Designing a minibinder for the tyrosine recombinase XerD

Target, XerD from Betaproteobacteria (possibly a single domain): MVDNQVENYLNEQQLDRLLDVLKTDRNRTVCHILMFLLSTGARLNEALTATWKNINEEGRVWKVDAKRSKSKKPRSIPLNDSAMWVLGELKSRGQSEYLFPSPVTGKPYTAIRWEWYRIREQAGLDLRIHDLRHTFASFLVSNGRSLFEVQQILGHSDPKVTMRYAHLSAKALQEAANAGSMIVKAAG

Starting binder, 67 residues: VSEEDIREAEEQARVFYRILRRHYPEAERDGDISDEAIAEIIGAIRQVFPDLSREEVREIIRRVVRE

Computed backbone of the complex, before any changes:
């Protein structure tokens, strides 16, 4: 599989295959990490080192510490329904300071490359972990989120990085207009 | 540790060895996997099979490599 800006994220069939694997794979901790990445657009290291102290479940926000962020700036990531579902699956609540402690060491993973390679091969994919973040971004833009909103959620400081998704914004606007037609149809 | 868990751990070891040969061929020479790579693969397997000791997983990997 050869990826460019458009091809560096999962299409619907690929996402479905990945989610099927994540639902059934026995490595529940790594699968929850991957689901959390897909639900938040976070960078891998941000998720690996995430702590319950940084989660406000009532406010549905995750505060990413500046020193754990690649941008080195603190930011708040909103937790959508999928991310909240993942948090509800975690057995680490009340047992560990970390969201995703290793079941062997009790500490954060430093890397999950072997686990990712195994899971992506099982799903028939050839994407990097970072491409999960691109998948989240493309989903937001395709569902009508502005590029500014995407930039704020993902912590992109360079508009050029966000502009790679501009074509999806135009498609999302057309789909939103088309949904209005479906509403009139359903009423008639 | 069940016999089914051992078989499943062996299957994971086969997958990791295939991954190693595809993506990290420099980590193996004549069937000898580097200490760093083998430790990481052992850790990845033990995440699913924590009742297997490090030495038990290392032996599983050795058997798979010799296949």
């Amino acid at each position: 599989m050869v990826d460019n800006q458009v091809e560096n994220y999962l299409n619907e069939q690929q996402l479905d295959r990945l989610l099927d694997v994540l639902k059934t794979d026995r490595n529940r901790t790594v699968c929850h990490i991957l689901m959390f990445l897909l639900s938040t657009g976070a960078r891998l290291n941000e998720a690996l080192t995430a702590t319950w102290k940084n989660i406000n479940e009532e406010g549905r926000v995750w505060k990413v510490d500046a020193k754990r962020s690649k941008s080195k700036k603190p930011r708040s990531i909103p937790l959508n329904d999928s991310a909240m579902w993942v948090l509800g699956e975690l057995k680490s609540r009340g047992q560990s300071e970390y969201l995703f402690p290793s079941p062997v060491t009790g500490k954060p993973y430093t890397a999950i490359r072997w686990e990712w390679y195994r899971i992506r091969e099982q799903a028939g994919l050839d994407l990097r972990i970072h491409d999960l973040r691109h998948t989240f971004a493309s989903f937001l833009v395709s569902n009508g989120r502005s590029l500014f909103e995407v930039q704020q959620i993902l912590g992109h400081s360079d508009p050029k990085v966000t502009m790679r998704y501009a074509h999806l914004s135009a498609k999302a606007l057309q789909e939103a207009a088309n949904a209005g037609s479906m509403i009139v149809k359903a009423a008639g | 540790v069940s016999e089914e868990d051992i078989r499943e751990a062996e299957e994971q070891a086969r997958v990791f060895y295939r991954i190693l040969r595809r993506h990290y061929p420099e980590a193996e020479r004549d069937g000898d996997i580097s200490d760093e790579a083998i430790a990481e693969i052992i850790g990845a397997i033990r995440q699913v099979f924590p009742d297997l000791s490090r030495e038990e997983v290392r032996e599983i990997i050795r058997r798979v490599v010799r296949e």

The site combines a helical stretch of the target (R113, W114, E115, Y117, R118, R120 and E121) with its loop residues R26, N27, S102, P103, V104 and Y109. Nothing here is measured: all structures and effects on binding are computed. Every mutation is in the binder, and each variant is built on and compared with the parent sequence, the best design so far.

How does A37K stack up against the parent sequence on binding?

Prediction: Far behind it. A37, in helix 2, only grazes target W114, and with lysine there the binder has no reliable pose. So slight a contact does not explain the loss. Alanine stays.

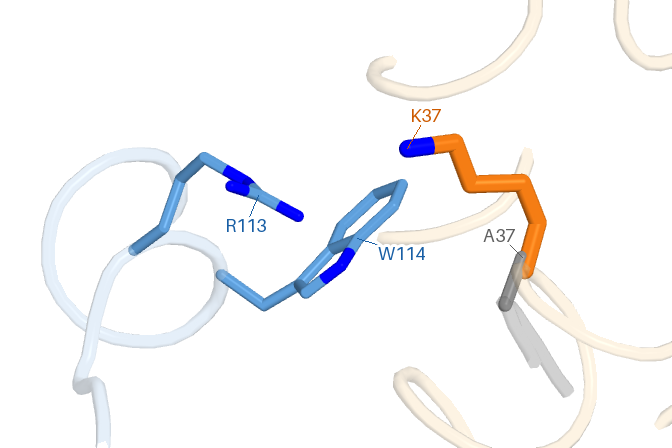
A37K near target R113 and W114, with the old side chain gray, the new one orange and target residues blue. These views use one predicted model apiece and draw its polar contacts as dashes; some don't hold up in repeat predictions, and the text doesn't count them.

Should Y24V/Q47W be considered a gain-of-binding variant?

Prediction: No, it loses heavily. In the parent, loop residue Y24 lies against target R113, W114 and Y117, while Q47 in helix 2 hydrogen-bonds to target N27, Y109 and E115. Shrinking one and enlarging the other leaves no dependable pose. Either could be responsible, and neither is kept.

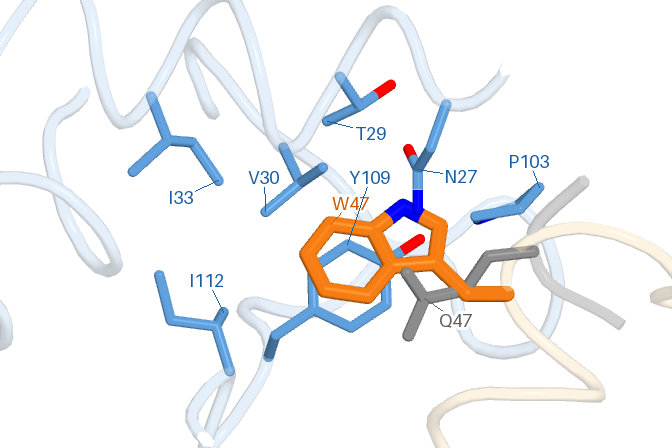
Q47W among target residues including N27, P103 and Y109.

What's the verdict on F16Y?

Prediction: Favourable, with improved binding. The helix 1 ring still rests on target W114 and R118, and its new hydroxyl hydrogen-bonds to R118. That bond probably outweighs binder Y24 losing touch with target R113. F16Y joins the parent sequence.

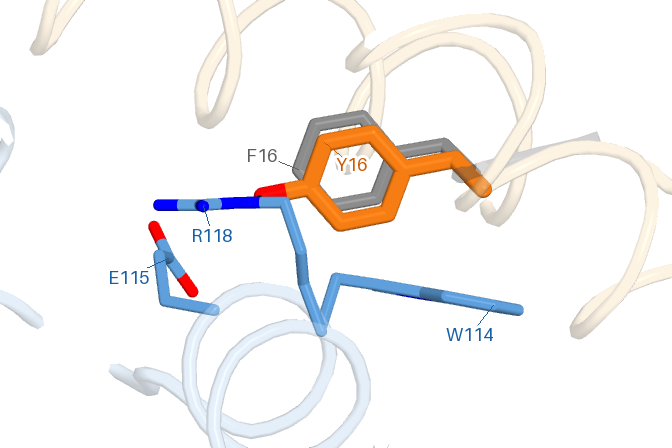
F16Y with target W114, E115 and R118.

Is binding to the target enhanced by R46I?

Prediction: No, essentially unaltered. Both side chains meet target V104 from helix 2, suggesting that this contact needs only a stretch of hydrocarbon. The parent keeps arginine.

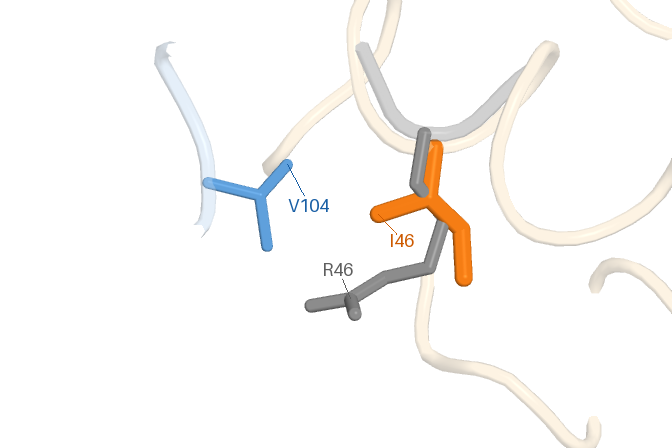
R46I beside target V104.

Any binding penalty from Y16L?

Prediction: Yes, a large one. Leucine has neither the ring that covers target W114 and R118 nor the hydroxyl that bonds to R118, which may be why no convincing pose emerges. Tyrosine stays.

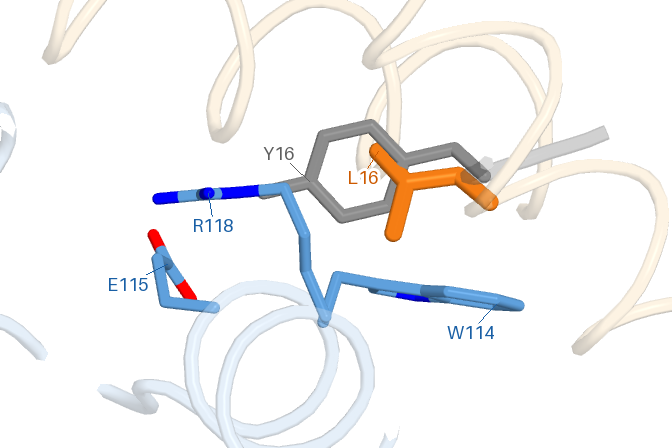
Y16L with target W114, E115 and R118.

How does Q47L compare with the parent sequence?

Prediction: Far behind it. Leucine nestles against target P103, V104 and Y109 but gives up glutamine's hydrogen bonds to target N27 and E115, and binder R46 leaves V104. Nonpolar contact seems a poor substitute for the amide, so Q47 remains.

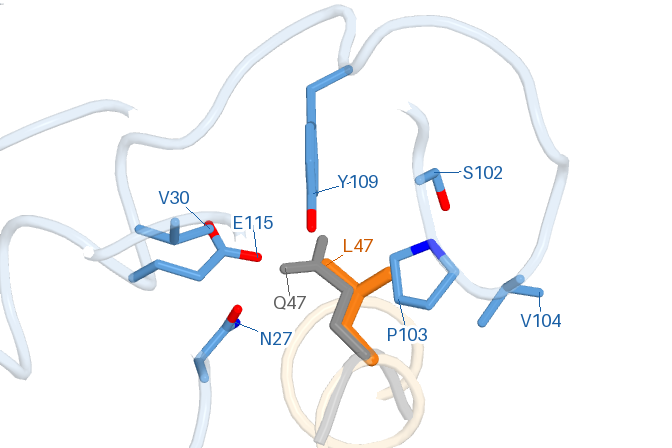
Q47L among target residues including N27, P103, V104, Y109 and E115.

Does I41R count as a gain-of-binding variant?

Prediction: No, it loses a great deal. Arginine still reaches target W114 from helix 2, so the contacts alone give no explanation. Burying a charge where isoleucine sat may be the cost. I41 is retained.

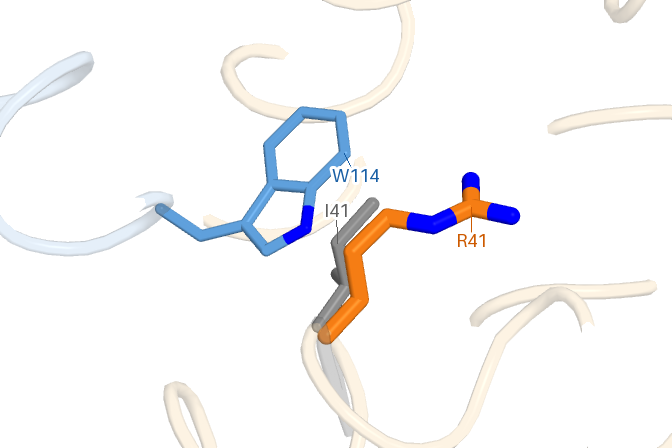
I41R beside target W114.

What's the verdict on E40F?

Prediction: Unfavourable, with much weaker binding. E40, in helix 2, forms a salt bridge with target R113 and both touches and hydrogen-bonds to W114. Phenylalanine can make neither polar link, a likely reason the binder finds no settled pose. Glutamate stays.

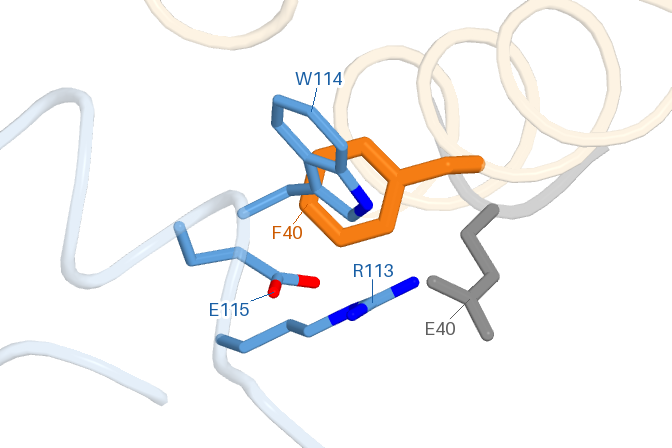
E40F laid onto the parent's pose, with target R113, W114 and E115.

Does V48I enhance binding?

Prediction: No, it diminishes it. The larger helix 2 side chain still contacts target R26 and N27, and binder Q12 gains a hydrogen bond to target R118. However, binder D5 loses its salt bridge to R26, and binder E8 stops resting against that arginine. The extra bulk may crowd R26, and the mutation is dropped.

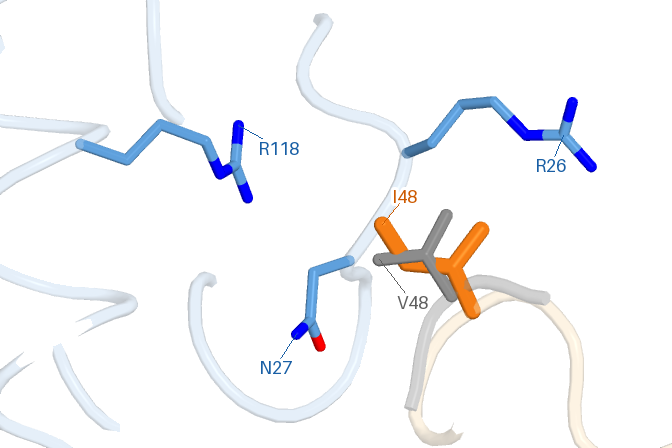
V48I with target R26, N27 and R118.

Any binding penalty from L20Y/F49I?

Prediction: None, and no bonus either. Tyrosine preserves the helix 1 contact with target W114, while the shortened loop residue 49 lets go of target R26. Binder Q47 picks up target P103, but binder D5 and Q12 lose target R26 and R118, respectively. Opposing effects could be cancelling, and neither mutation is kept.

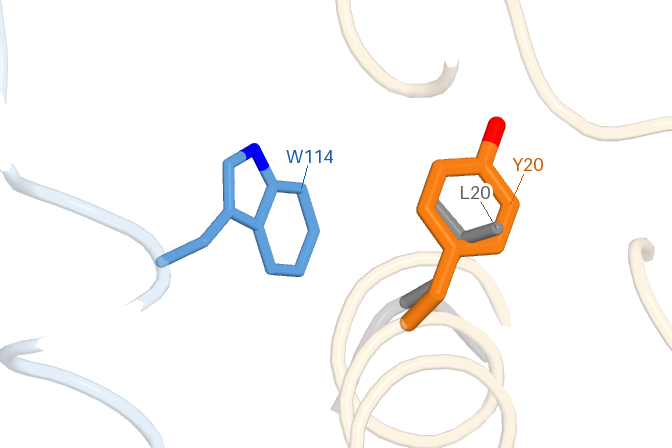
L20Y beside target W114.

How does H23W stack up on binding?

Prediction: Behind the parent sequence. H23, in helix 1, leans on target Y117, whereas tryptophan merely brushes target R120. Binder R22 also loses a salt bridge to target E121. The double ring may be too bulky here, and it is not adopted.

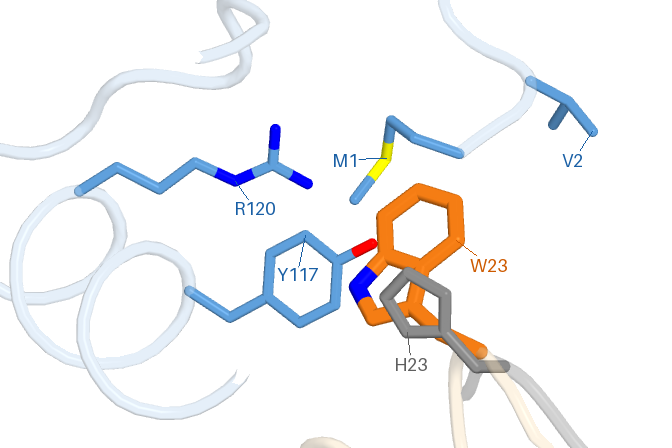
H23W with target M1, V2, Y117 and R120.

Should H23K be considered a gain-of-binding variant?

Prediction: Yes, it gains binding. Lysine keeps the contact with target Y117, although its charge sits close to the similarly positive target R120. The contacts do not account for the gain; perhaps a slender, flexible chain fits the ring better. H23K is carried forward.

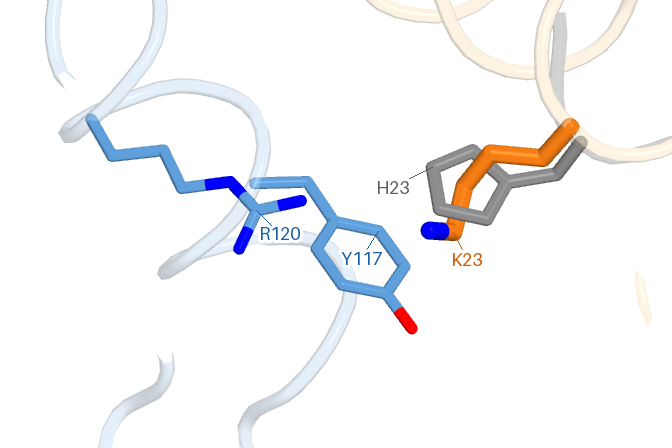
H23K with target Y117 and R120.

What's the verdict on A37K in the current parent sequence?

Prediction: Neutral, with binding about unchanged. Alanine's faint touch on target W114 disappears, and lysine makes no lasting contact. The earlier heavy loss does not recur now that the binder carries Y16 and K23, so context appears to matter. The parent is unchanged.

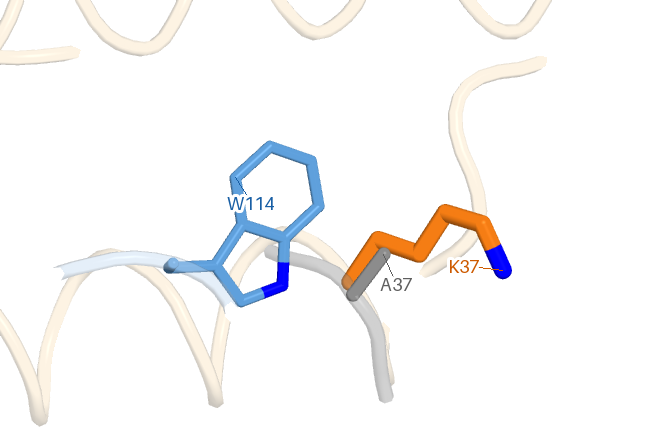
A37K near target W114.

Is binding enhanced by Q12M?

Prediction: No, diminished. Methionine lies along target R118 from helix 1, as glutamine does, and binder I19 gains contact there too. Binder D5 loses its salt bridge to target R26, which may contribute, though L20Y/F49I loses it without a net cost. Q12 stays.

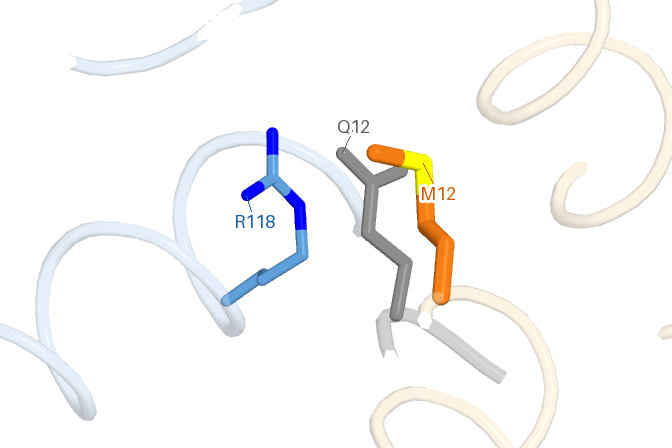
Q12M beside target R118.

Any binding penalty from Y16F?

Prediction: Yes, a severe one. Removing the hydroxyl removes the hydrogen bond to target R118, and no trustworthy pose remains. This supports a role for that bond, although the starting binder docks with phenylalanine here. Y16 is retained.

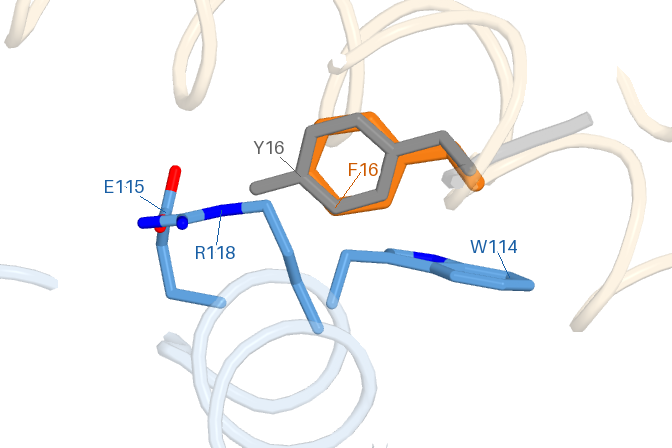
Y16F with target W114, E115 and R118.

How does R22Y measure up to the parent sequence?

Prediction: Far behind it. R22, in helix 1, pairs with target E121, while tyrosine finds no stable partner, and binder K23 slips off target Y117. This edge of the site seems to need the positive charge, so arginine stays.

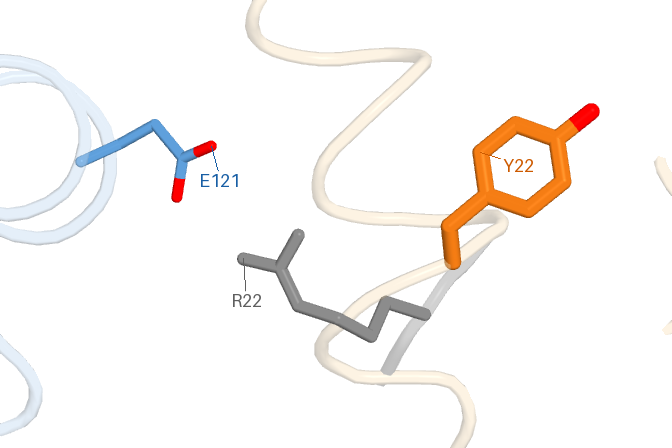
R22Y near target E121.

Should Q12M/Y24F/A37K/I38L be considered a gain-of-binding variant?

Prediction: Yes, it gains binding. M12 maintains the contact with target R118, and residue 24, touching only target W114 in the parent, now reaches Y117 as well. K37 rests on W114 despite the nearby positive charge of target R113. Residue 38, in helix 2, has no consistent target contact before or after. Alone, Q12M hurts and A37K never helps, so the gain may come from the other two or from the combination. All four enter the parent sequence.

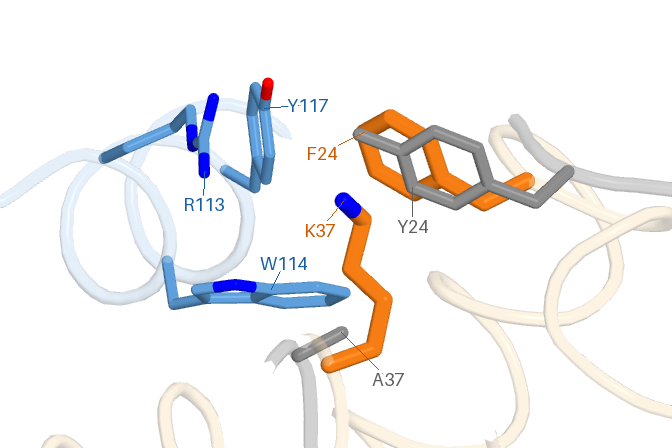
Y24F and A37K with target R113, W114 and Y117.

What's the verdict on F24Y/V48A?

Prediction: Favourable, with improved binding. The restored tyrosine keeps both aromatic contacts and adds a hydrogen bond to target Y117. A48 still touches target N27 and trades side-chain contact with target R26 for a backbone hydrogen bond. That fits the crowding inferred from V48I, but neither mutation can be credited alone. Both are kept.

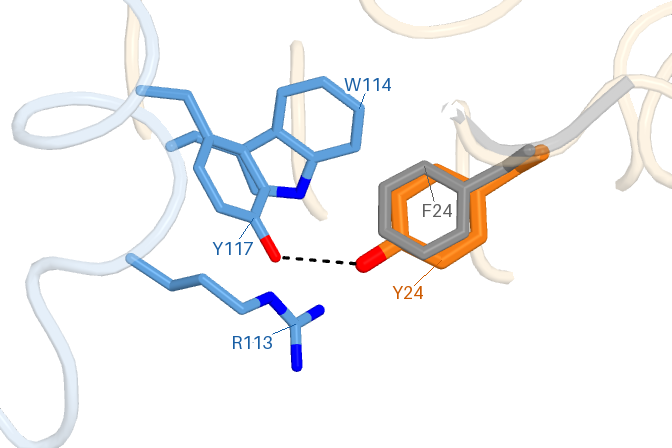
F24Y with target R113, W114 and Y117.

This variant is the best overall, predicted to bind far better than the start and with a confidently modelled interface. It carries Q12M/F16Y/H23K/A37K/I38L/V48A.

Final binder: VSEEDIREAEEMARVYYRILRRKYPEAERDGDISDEKLAEIIGAIRQAFPDLSREEVREIIRRVVRE

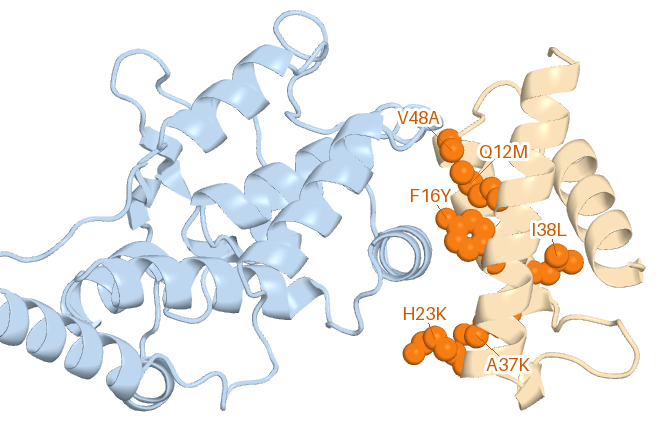
The whole final complex, with the target pale blue, the binder pale orange and side chains that differ from the start as orange spheres.

What does this target want from a binder?

The predictions favor covering target W114, Y117 and R118 with nonpolar and aromatic side chains, including binder I19, L20, Y24 and I41. Binder position 16 does best as tyrosine, whose ring meets W114 and whose hydroxyl bonds to R118. Around this core they favor complementary charges: binder E40 for target R113, binder R18 and R22 for target E121, and binder D5 and E8 for target R26.

Binder position 47 prefers polar glutamine, although its hydrogen-bond partner shifts to target S102 in the final model. Position 23 suits lysine, position 48 probably a small residue, and position 46 accepts arginine or isoleucine. The changes to avoid are losing the hydroxyl at 16, putting arginine at 41, adding bulk at 23 or 48, and replacing R22, E40 or Q47 with largely nonpolar side chains. M12 and K37 are supported only in combination with other mutations.